The target is a thioesterase domain-containing protein from Pezizomycotina, possibly just one domain of it.

Target sequence: MRRNSPIYEFLLSDILLVSASKGVVTARLPVKLCHLNSKGTLHGTVSACLTDWAGGLAIATHGREKTGVSTDIHTTFLSTAKEGDVLEIEGRTDKVGGTLAFTSVEIRKVGEDGASGVVAMGSHTKYVKQ

Starting nanobody, numbered sequentially along the chain: QVQLQESGGGLVQAGGSLRLSCAASGHTFRIQSMGWFRQAPGKEREFVGAIILLVGETSYADSVKDRFTISRDNAKNTVYLEMNNLKPEDTAVYYCAAANRAILSPSQQGSIDYWGQGTQVTVSS

Predicted complex (target, then binder):
């Protein structure tokens, strides 16, 4: 069972789940002041947090009692976002085995024709042994 | 408007079990998460646990981890709190909570959109 997460509370309190199906979750997060670095653009730790969160949630759509613990989280930062932008986050399971689950996460800005506004891409591997 | 109705509270001996229910009615389409808080006499209301309704992902306070389980029946707009191995310190009024966001915020109770009226749980030693 997962403990409550103050990091998710602080960074993701406004996150809205848009859809979920087996192996895929989509969410949206409005970018607000608490998400910005000193230059007024999206802080990289927010993108890393979203990679962590969305990967775990995608695994949860498989109906497992436990989503496990992370072995790897990787985030590649591709572009910026600013206050007032809305991020769309897609987490998907690439493989769910008996011991390891592998996920991919894409973060993009809404309103920039999908792929053109990619903010970050990530992967998240979890140890999910039964 | 959304109404949350708790049920299942009562008196139980230490080591026993109870199952609380919370049925949501009204305009429930915006609710993304539901959960439970509790308040013992003379104490502040504290987070017990929560569930993201669409996905089934749960989270719990450390004090109840491994003893309490939250589950859902989305067809009935109902969540459950199964409480096992109850201790006298679990005695409290238990409140159902719901939010129009995926993460039910334990430290910011003002982000909860709807509260139930509460149900008393009393654990005797």
């Amino acid at each position: 069972m997962r403990r409550n997460s103050p990091i998710y509370e602080f960074l993701l309190s406004d996150i809205l789940l848009v859809s979920a199906s087996k192996g895929v979750v989509t969410a949206r997060l409005p970018v607000k002041l608490c998400h910005l670095n000193s230059k007024g653009t999206l802080h990289g730790t927010v993108s890393a947090c979203l990679t962590d969160w969305a990967g775990g949630l995608a695994i949860a759509t498989h109906g497992r009692e436990k989503t496990g613990v992370s072995t790897d989280i990787h985030t590649t930062f591709l572009s910026t976002a600013k206050e007032g932008d809305v991020l769309e986050i897609e987490g998907r399971t690439d493989k769910v085995g008996g011991t390891l689950a592998f996920t991919s996460v894409e973060i993009r800005k809404v309103g920039e024709d999908g792929a053109s506004g990619v903010v970050a891409m990530g992967s998240h591997t979890k140890y999910v042994k039964q | 408007q959304v109404q949350l109705q708790e049920s299942g509270g009562g008196l139980v001996q230490a080591g026993g079990s109870l199952r609380l229910s919370c049925a949501a009615s009204g305009h429930t389409f915006r609710i993304q998460s539901m959960g439970w808080f509790r308040q013992a006499p003379g104490k502040e209301r504290e987070f017990v646990g929560a569930i993201i309704l669409l996905v089934g992902e749960t989270s719990y306070a450390d004090s109840v981890k491994d003893r309490f389980t939250i589950s859902r029946d989305n067809a009935k707009n109902t969540v459950y709190l199964e409480m096992n191995n109850l201790k006298p310190e679990d005695t409290a009024v238990y409140y159902c909570a719901a939010a129009n966001r995926a993460i039910l915020s334990p430290s910011q109770q003002g982000s909860i959109d709807y509260w139930g009226q509460g149900t008393q749980v009393t654990v005797s030693s």

All structures and binding outcomes here were computed, not measured.

Round 1 made two edits to the binder, I52F and A102V. Ile52 in CDR2 had grazed the target's Leu17 and Leu57, while Ala102 in CDR3 shared a backbone hydrogen bond with its Ile15. Predicted affinity was far lower than for the starting design, which remained the baseline. No reliable pose emerged, though either larger side chain might have crowded the interface.

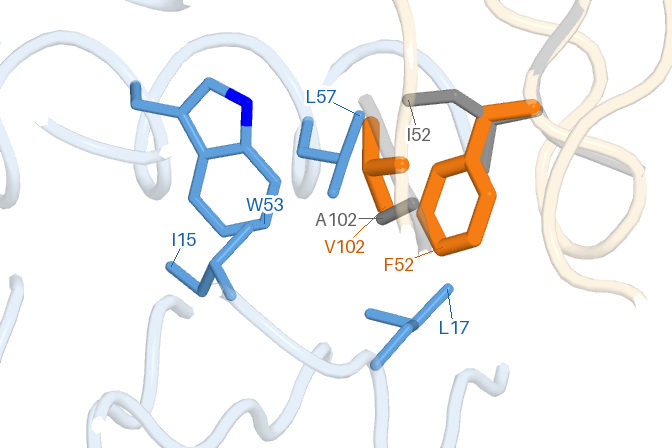
I52F and A102V overlaid on the baseline pose near target Ile15, Leu17 and Leu57, with old side chains gray, new ones orange and target residues blue. Throughout, dashed lines are the polar contacts of just the one model drawn; the text follows the consensus of the predictions, so the two can differ.

Round 2 combined Q32A, R101Q and A102S, again changing Ala102. In CDR1, Gln32 had packed against target Leu16 and Leu17 and hydrogen-bonded to Leu17's backbone. In CDR3, Arg101 had bonded to target Ser13's backbone and formed a salt bridge with Asp14. With these edits, predicted binding weakened sharply. The variant could not be placed confidently, perhaps because it gave up several neighboring contacts at once.

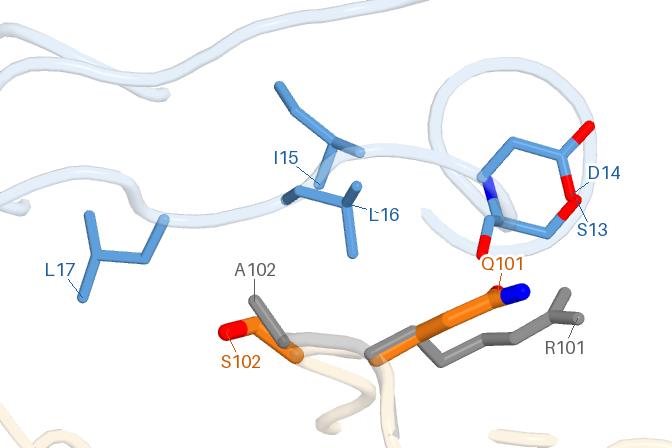
R101Q and A102S overlaid on the baseline pose, beside target Ser13 through Leu17.

Round 3 paired I52F with S59Y and S105T. Like Ile52, both serines had made only glancing contact: Ser59 in CDR2 with target Arg2, Arg3 and Asn4, and Ser105 in CDR3 with Glu9. The variant was predicted to engage the target far less strongly than the baseline. Its pose was uncertain. All three edits added bulk, so a light contact may not have meant spare room.

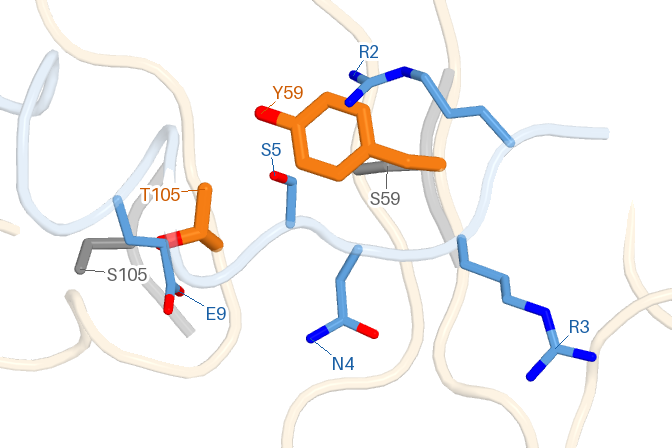
S59Y and S105T overlaid on the baseline pose, near target Arg2, Asn4 and Glu9.

Round 4 tried E57D and R101S. The binder's Glu57 in CDR2 had packed against target Arg2 and Leu57 and made a salt bridge with Arg2, while Arg101 held Ser13 and Asp14. What the pair did was boost predicted binding, and it became the baseline. Asp57 kept the salt bridge and packed against target Leu57 and Ala60. Ser101 gave up Asp14 but bonded to the backbones of Ser13 and Ile15, and the binder's Ile103 left target Tyr8. Shorter polar side chains may have fitted more snugly, though neither edit was tested alone.

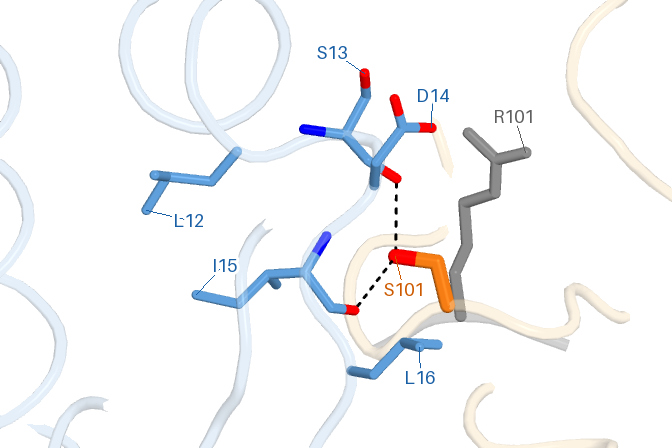
R101S beside target Ser13, Asp14 and Ile15.

Round 5 made one edit in CDR1, F29L, where Phe29 had no steady contact with the target. Modelled affinity came out far below the baseline's. There was no dependable pose, and the contacts offered no explanation. Phenylalanine here often tucks into a nanobody's core, so it may have supported the loop.

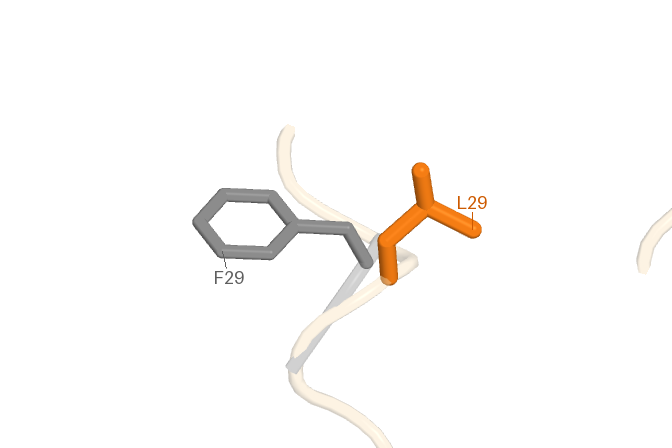
F29L overlaid on the baseline pose, with no target residue close enough to draw.

Round 6 tested S111R at a CDR3 position that also lacked steady target contact. With S111R, predicted binding improved, and the edit joined the baseline. Arg111 packed against target Ser13, hydrogen-bonded to its backbone and formed a salt bridge with Asp14. The long, positive side chain probably helped by reaching an acid that had lost its partner in round 4.

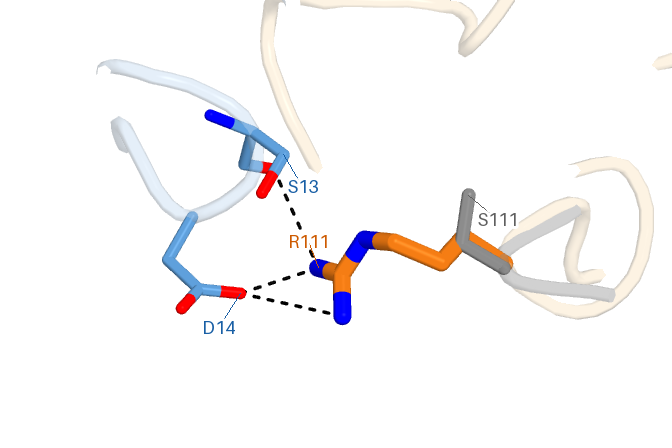
S111R beside target Ser13 and Asp14.

Round 7 brought D57L, T58A and S107G. In CDR2, Asp57 had held target Arg2, Leu57 and Ala60, and Thr58 had brushed Arg2. In CDR3, Ser107 had hydrogen-bonded to target Glu9 through both backbone and side chain. This variant was expected to bind much less strongly than the baseline.

The binder's new leucine packed only against Ala60, Ala58 had no steady contact, and Gly107 merely grazed Glu9. Framework contacts with target Arg2, Arg3 and Asn4 also fell away. Losing these anchors probably outweighed new CDR3 packing against target Tyr8, Glu9 and Trp53.

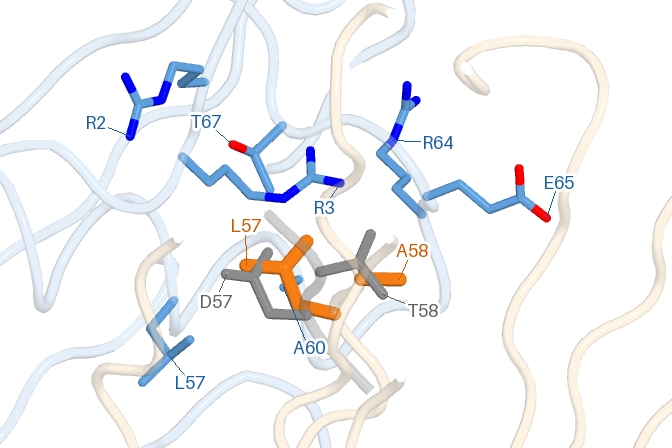
D57L and T58A near target Arg2, Leu57 and Ala60.

Round 8 combined V55N and S101G. Val55 in CDR2 had rested against Leu57, Ala60 and Thr61 on a target helix, and Ser101 had bonded to the target backbone at Ser13 and Ile15. The edits greatly reduced predicted binding and left no trustworthy pose. Asparagine may have suited that largely nonpolar patch poorly, and glycine has no hydroxyl to offer.

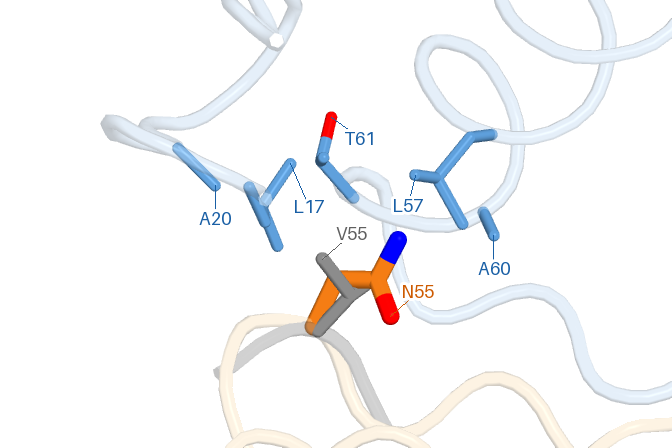
V55N overlaid on the baseline pose, near target Leu57, Ala60 and Thr61.

Round 9 grouped F29L, V55I and A102L. Phe29 had no steady target contact, Val55 sat on the helix, and Ala102 bonded to target Ile15 and packed against Leu17. Computed affinity was far lower than the baseline's.

The pose shifted. Leu29 still made no steady contact, Ile55 kept only target Leu57, and Leu102 packed against Leu17 and Trp53 without the backbone bond. CDR3 gained packing against target Tyr8, Glu9 and Leu12, but framework contacts with Arg2 and Asn4 were lost. Extra bulk may have displaced the binder, although F29L had already fared badly alone.

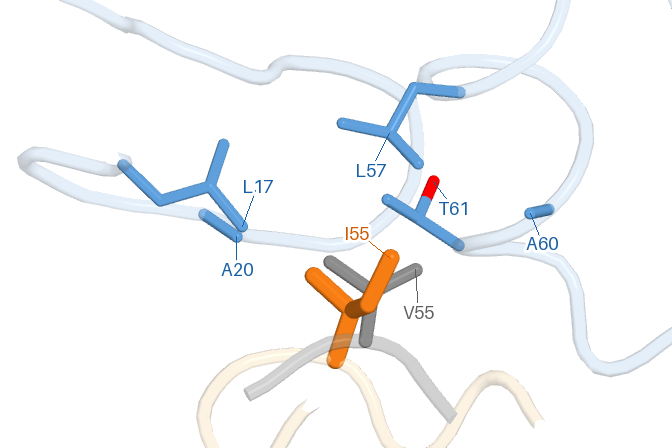
V55I near target Leu57, Ala60 and Thr61.

Round 10 changed three serines through S59L, S105G and S107D. Ser59 had packed against target Asn4, while Ser105 and Ser107 had both hydrogen-bonded to Glu9. With these edits, modelled binding weakened drastically, and no convincing pose was found. An aspartate beside Glu9 could have been repelled, but the three effects could not be separated.

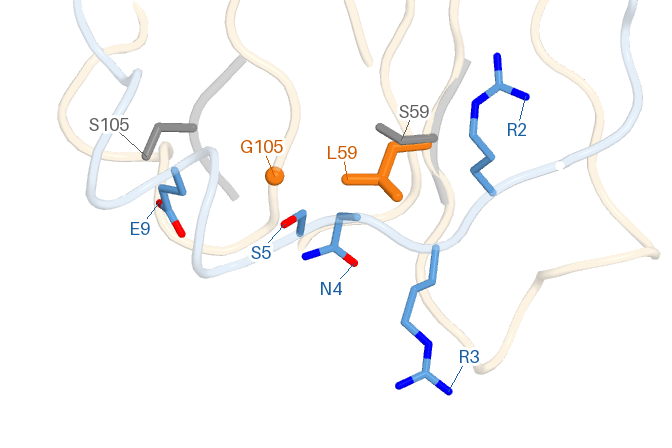
S59L and S105G overlaid on the baseline pose, near target Asn4 and Glu9.

Round 11 trimmed CDR3 with S101G and I103A. Ser101 had supplied its hydrogen bonds to the target backbone, and Ile103 had packed against target Leu12, Ser13 and Ile15. The variant was predicted to hold the target far less strongly than the baseline. It had no reliable pose. Alanine probably covered too little of that hydrophobic patch, and glycine may have loosened the loop.

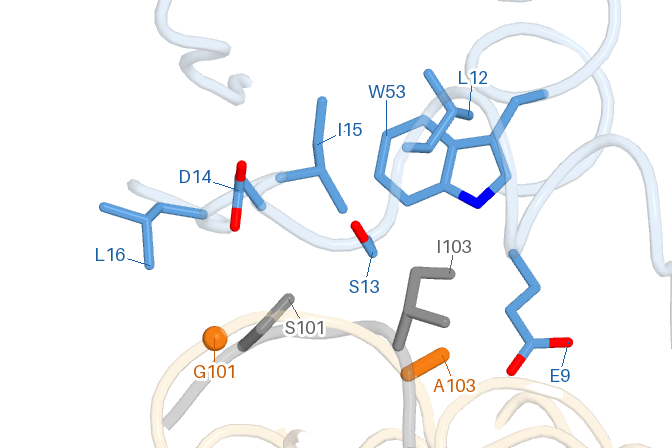
S101G and I103A overlaid on the baseline pose, near target Leu12, Ser13 and Ile15.

Round 12 tested S33A in CDR1, where Ser33 had no steady target contact. The edit reduced predicted binding, so the baseline stood. Ala33 made no steady contact either, leaving the drop unexplained by the interface.

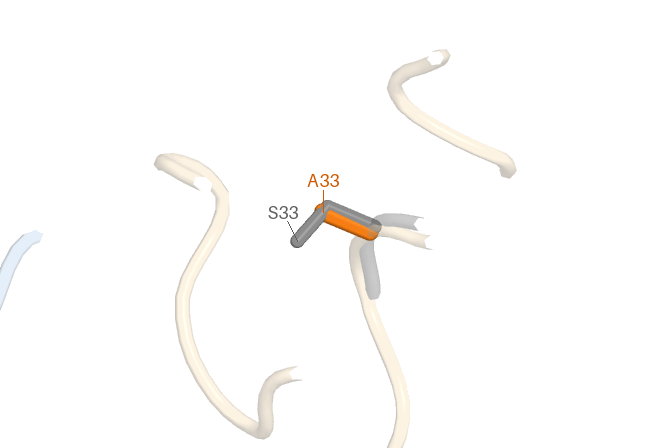
S33A, with no target residue close enough to draw.

Round 13 combined L54V, V55P and N100Y. In CDR2, Leu54 had packed against target Leu17, Ser19 and Ala20, next to Val55 on the helix. Asn100 in CDR3 had just brushed target Leu16. Expected affinity was far below the baseline's, and the pose was uncertain. Valine's shorter reach, proline's constrained backbone or tyrosine's bulk could each have spoiled the fit.

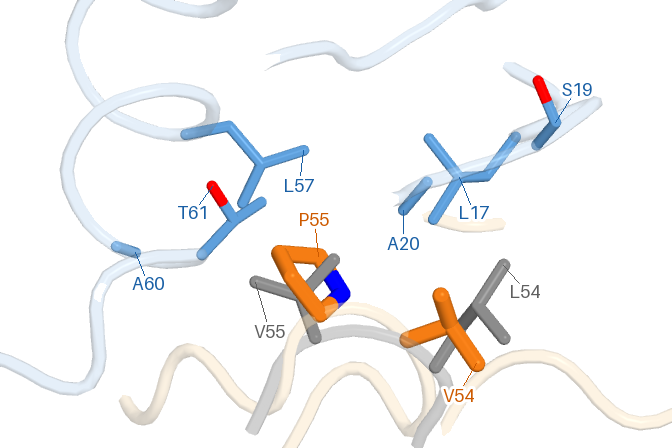
L54V and V55P overlaid on the baseline pose, near target Leu17, Ala20 and Leu57.

Round 14 tried L54I, S101R and R111S. Leu54 had covered the target strand at Leu17, Ser19 and Ala20, Ser101 had bonded to Ser13 and Ile15, and Arg111 had held Ser13 and Asp14. With this set, predicted binding fell steeply, and the complex could not be placed with confidence. Undoing the helpful S111R probably contributed, and isoleucine's earlier branch may have fitted the strand less well.

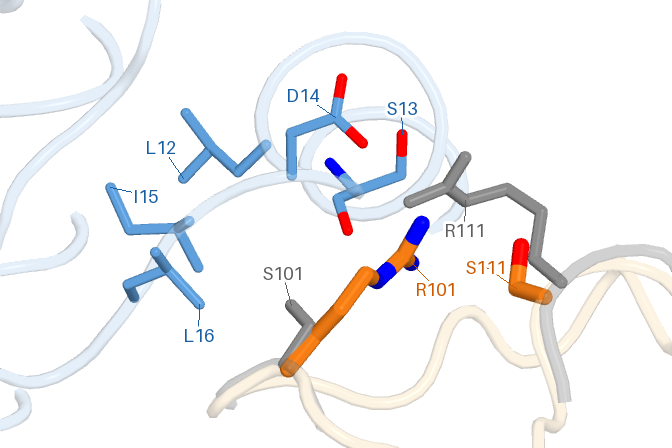
S101R and R111S overlaid on the baseline pose, near target Ser13 and Asp14.

Round 15 combined R30S, S101R and S105G. Arg30 in CDR1 had no steady target contact, Ser101 had bonded to the target backbone, and Ser105 had packed against and bonded to Glu9. The variant was predicted to engage the target more strongly than the baseline, and replaced it.

Arg101 joined Arg111 in forming a salt bridge with target Asp14. Ser30 made no steady contact, and Gly105 only skimmed Glu9. The binder's Thr58, Asp62 and Ile103 gained contacts with target Arg2, Arg3 and Glu9, respectively, while Ala102's backbone bond and some other packing were lost. The second arginine may have helped, but S101R and S105G had each appeared in a weaker variant, so context seemed to matter.

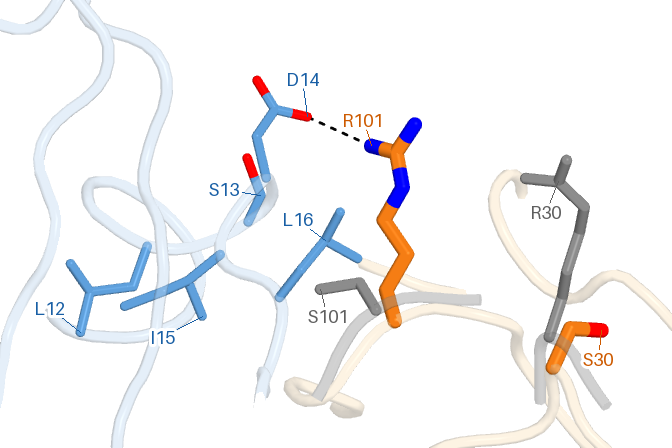
S101R and R30S, with target Leu12 through Leu16 drawn.

Round 16 tried V55I, A102L and G105S. Val55 had packed against target Leu57 and Thr61, Ala102 had grazed Ile15 and Leu17, and Gly105 had grazed Glu9. The edits cut predicted binding severely. Ile55 kept valine's partners, Leu102 met target Trp53, and Ser105 met Asn4. However, the binder's Phe47, Asp57 and Thr58 lost contacts with target Asn4, Leu57 and Arg2, respectively. As in round 9, larger side chains may have pushed other anchors out of place.

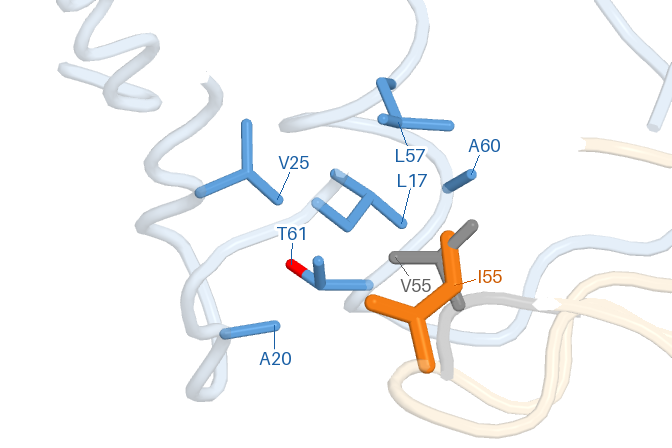
V55I near target Leu57 and Thr61.

The best design overall came from round 15. It carried R30S, E57D, S105G and S111R, with position 101 back at its original arginine. Its modelled interface was confident, and its predicted binding was far better than at the start.

Final sequence: QVQLQESGGGLVQAGGSLRLSCAASGHTFSIQSMGWFRQAPGKEREFVGAIILLVGDTSYADSVKDRFTISRDNAKNTVYLEMNNLKPEDTAVYYCAAANRAILGPSQQGRIDYWGQGTQVTVSS

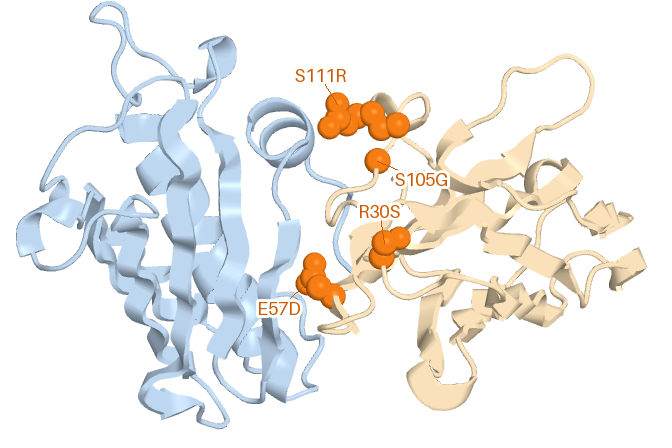
The final complex, with the target pale blue, the binder pale orange and side chains that differ from the start as orange spheres.

For this target, the predictions favored complementary charges around a close-fitting hydrophobic center. Target Asp14 suited arginines at binder positions 101 and 111, and target Arg2 suited an acid at 57. The binder's Thr58 and Tyr60 held the target's N-terminal segment through backbone hydrogen bonds, helped by framework packing, while Ser107 and Gln108 supplied polar partners for target Glu9. In the center, the binder's Gln32 and Leu54 covered the strand around target Leu17, Val55 met the helix at Leu57 and Thr61, and Ile103 packed against Leu12, Ile15 and Trp53.

The predictions disfavored extra bulk at binder positions 52, 55, 59 and 102, trimming Ile103, and replacing Leu54 or Ser107, though all that evidence came from combined edits. Single edits argued for keeping Phe29 and Ser33, even though neither steadily touched the target.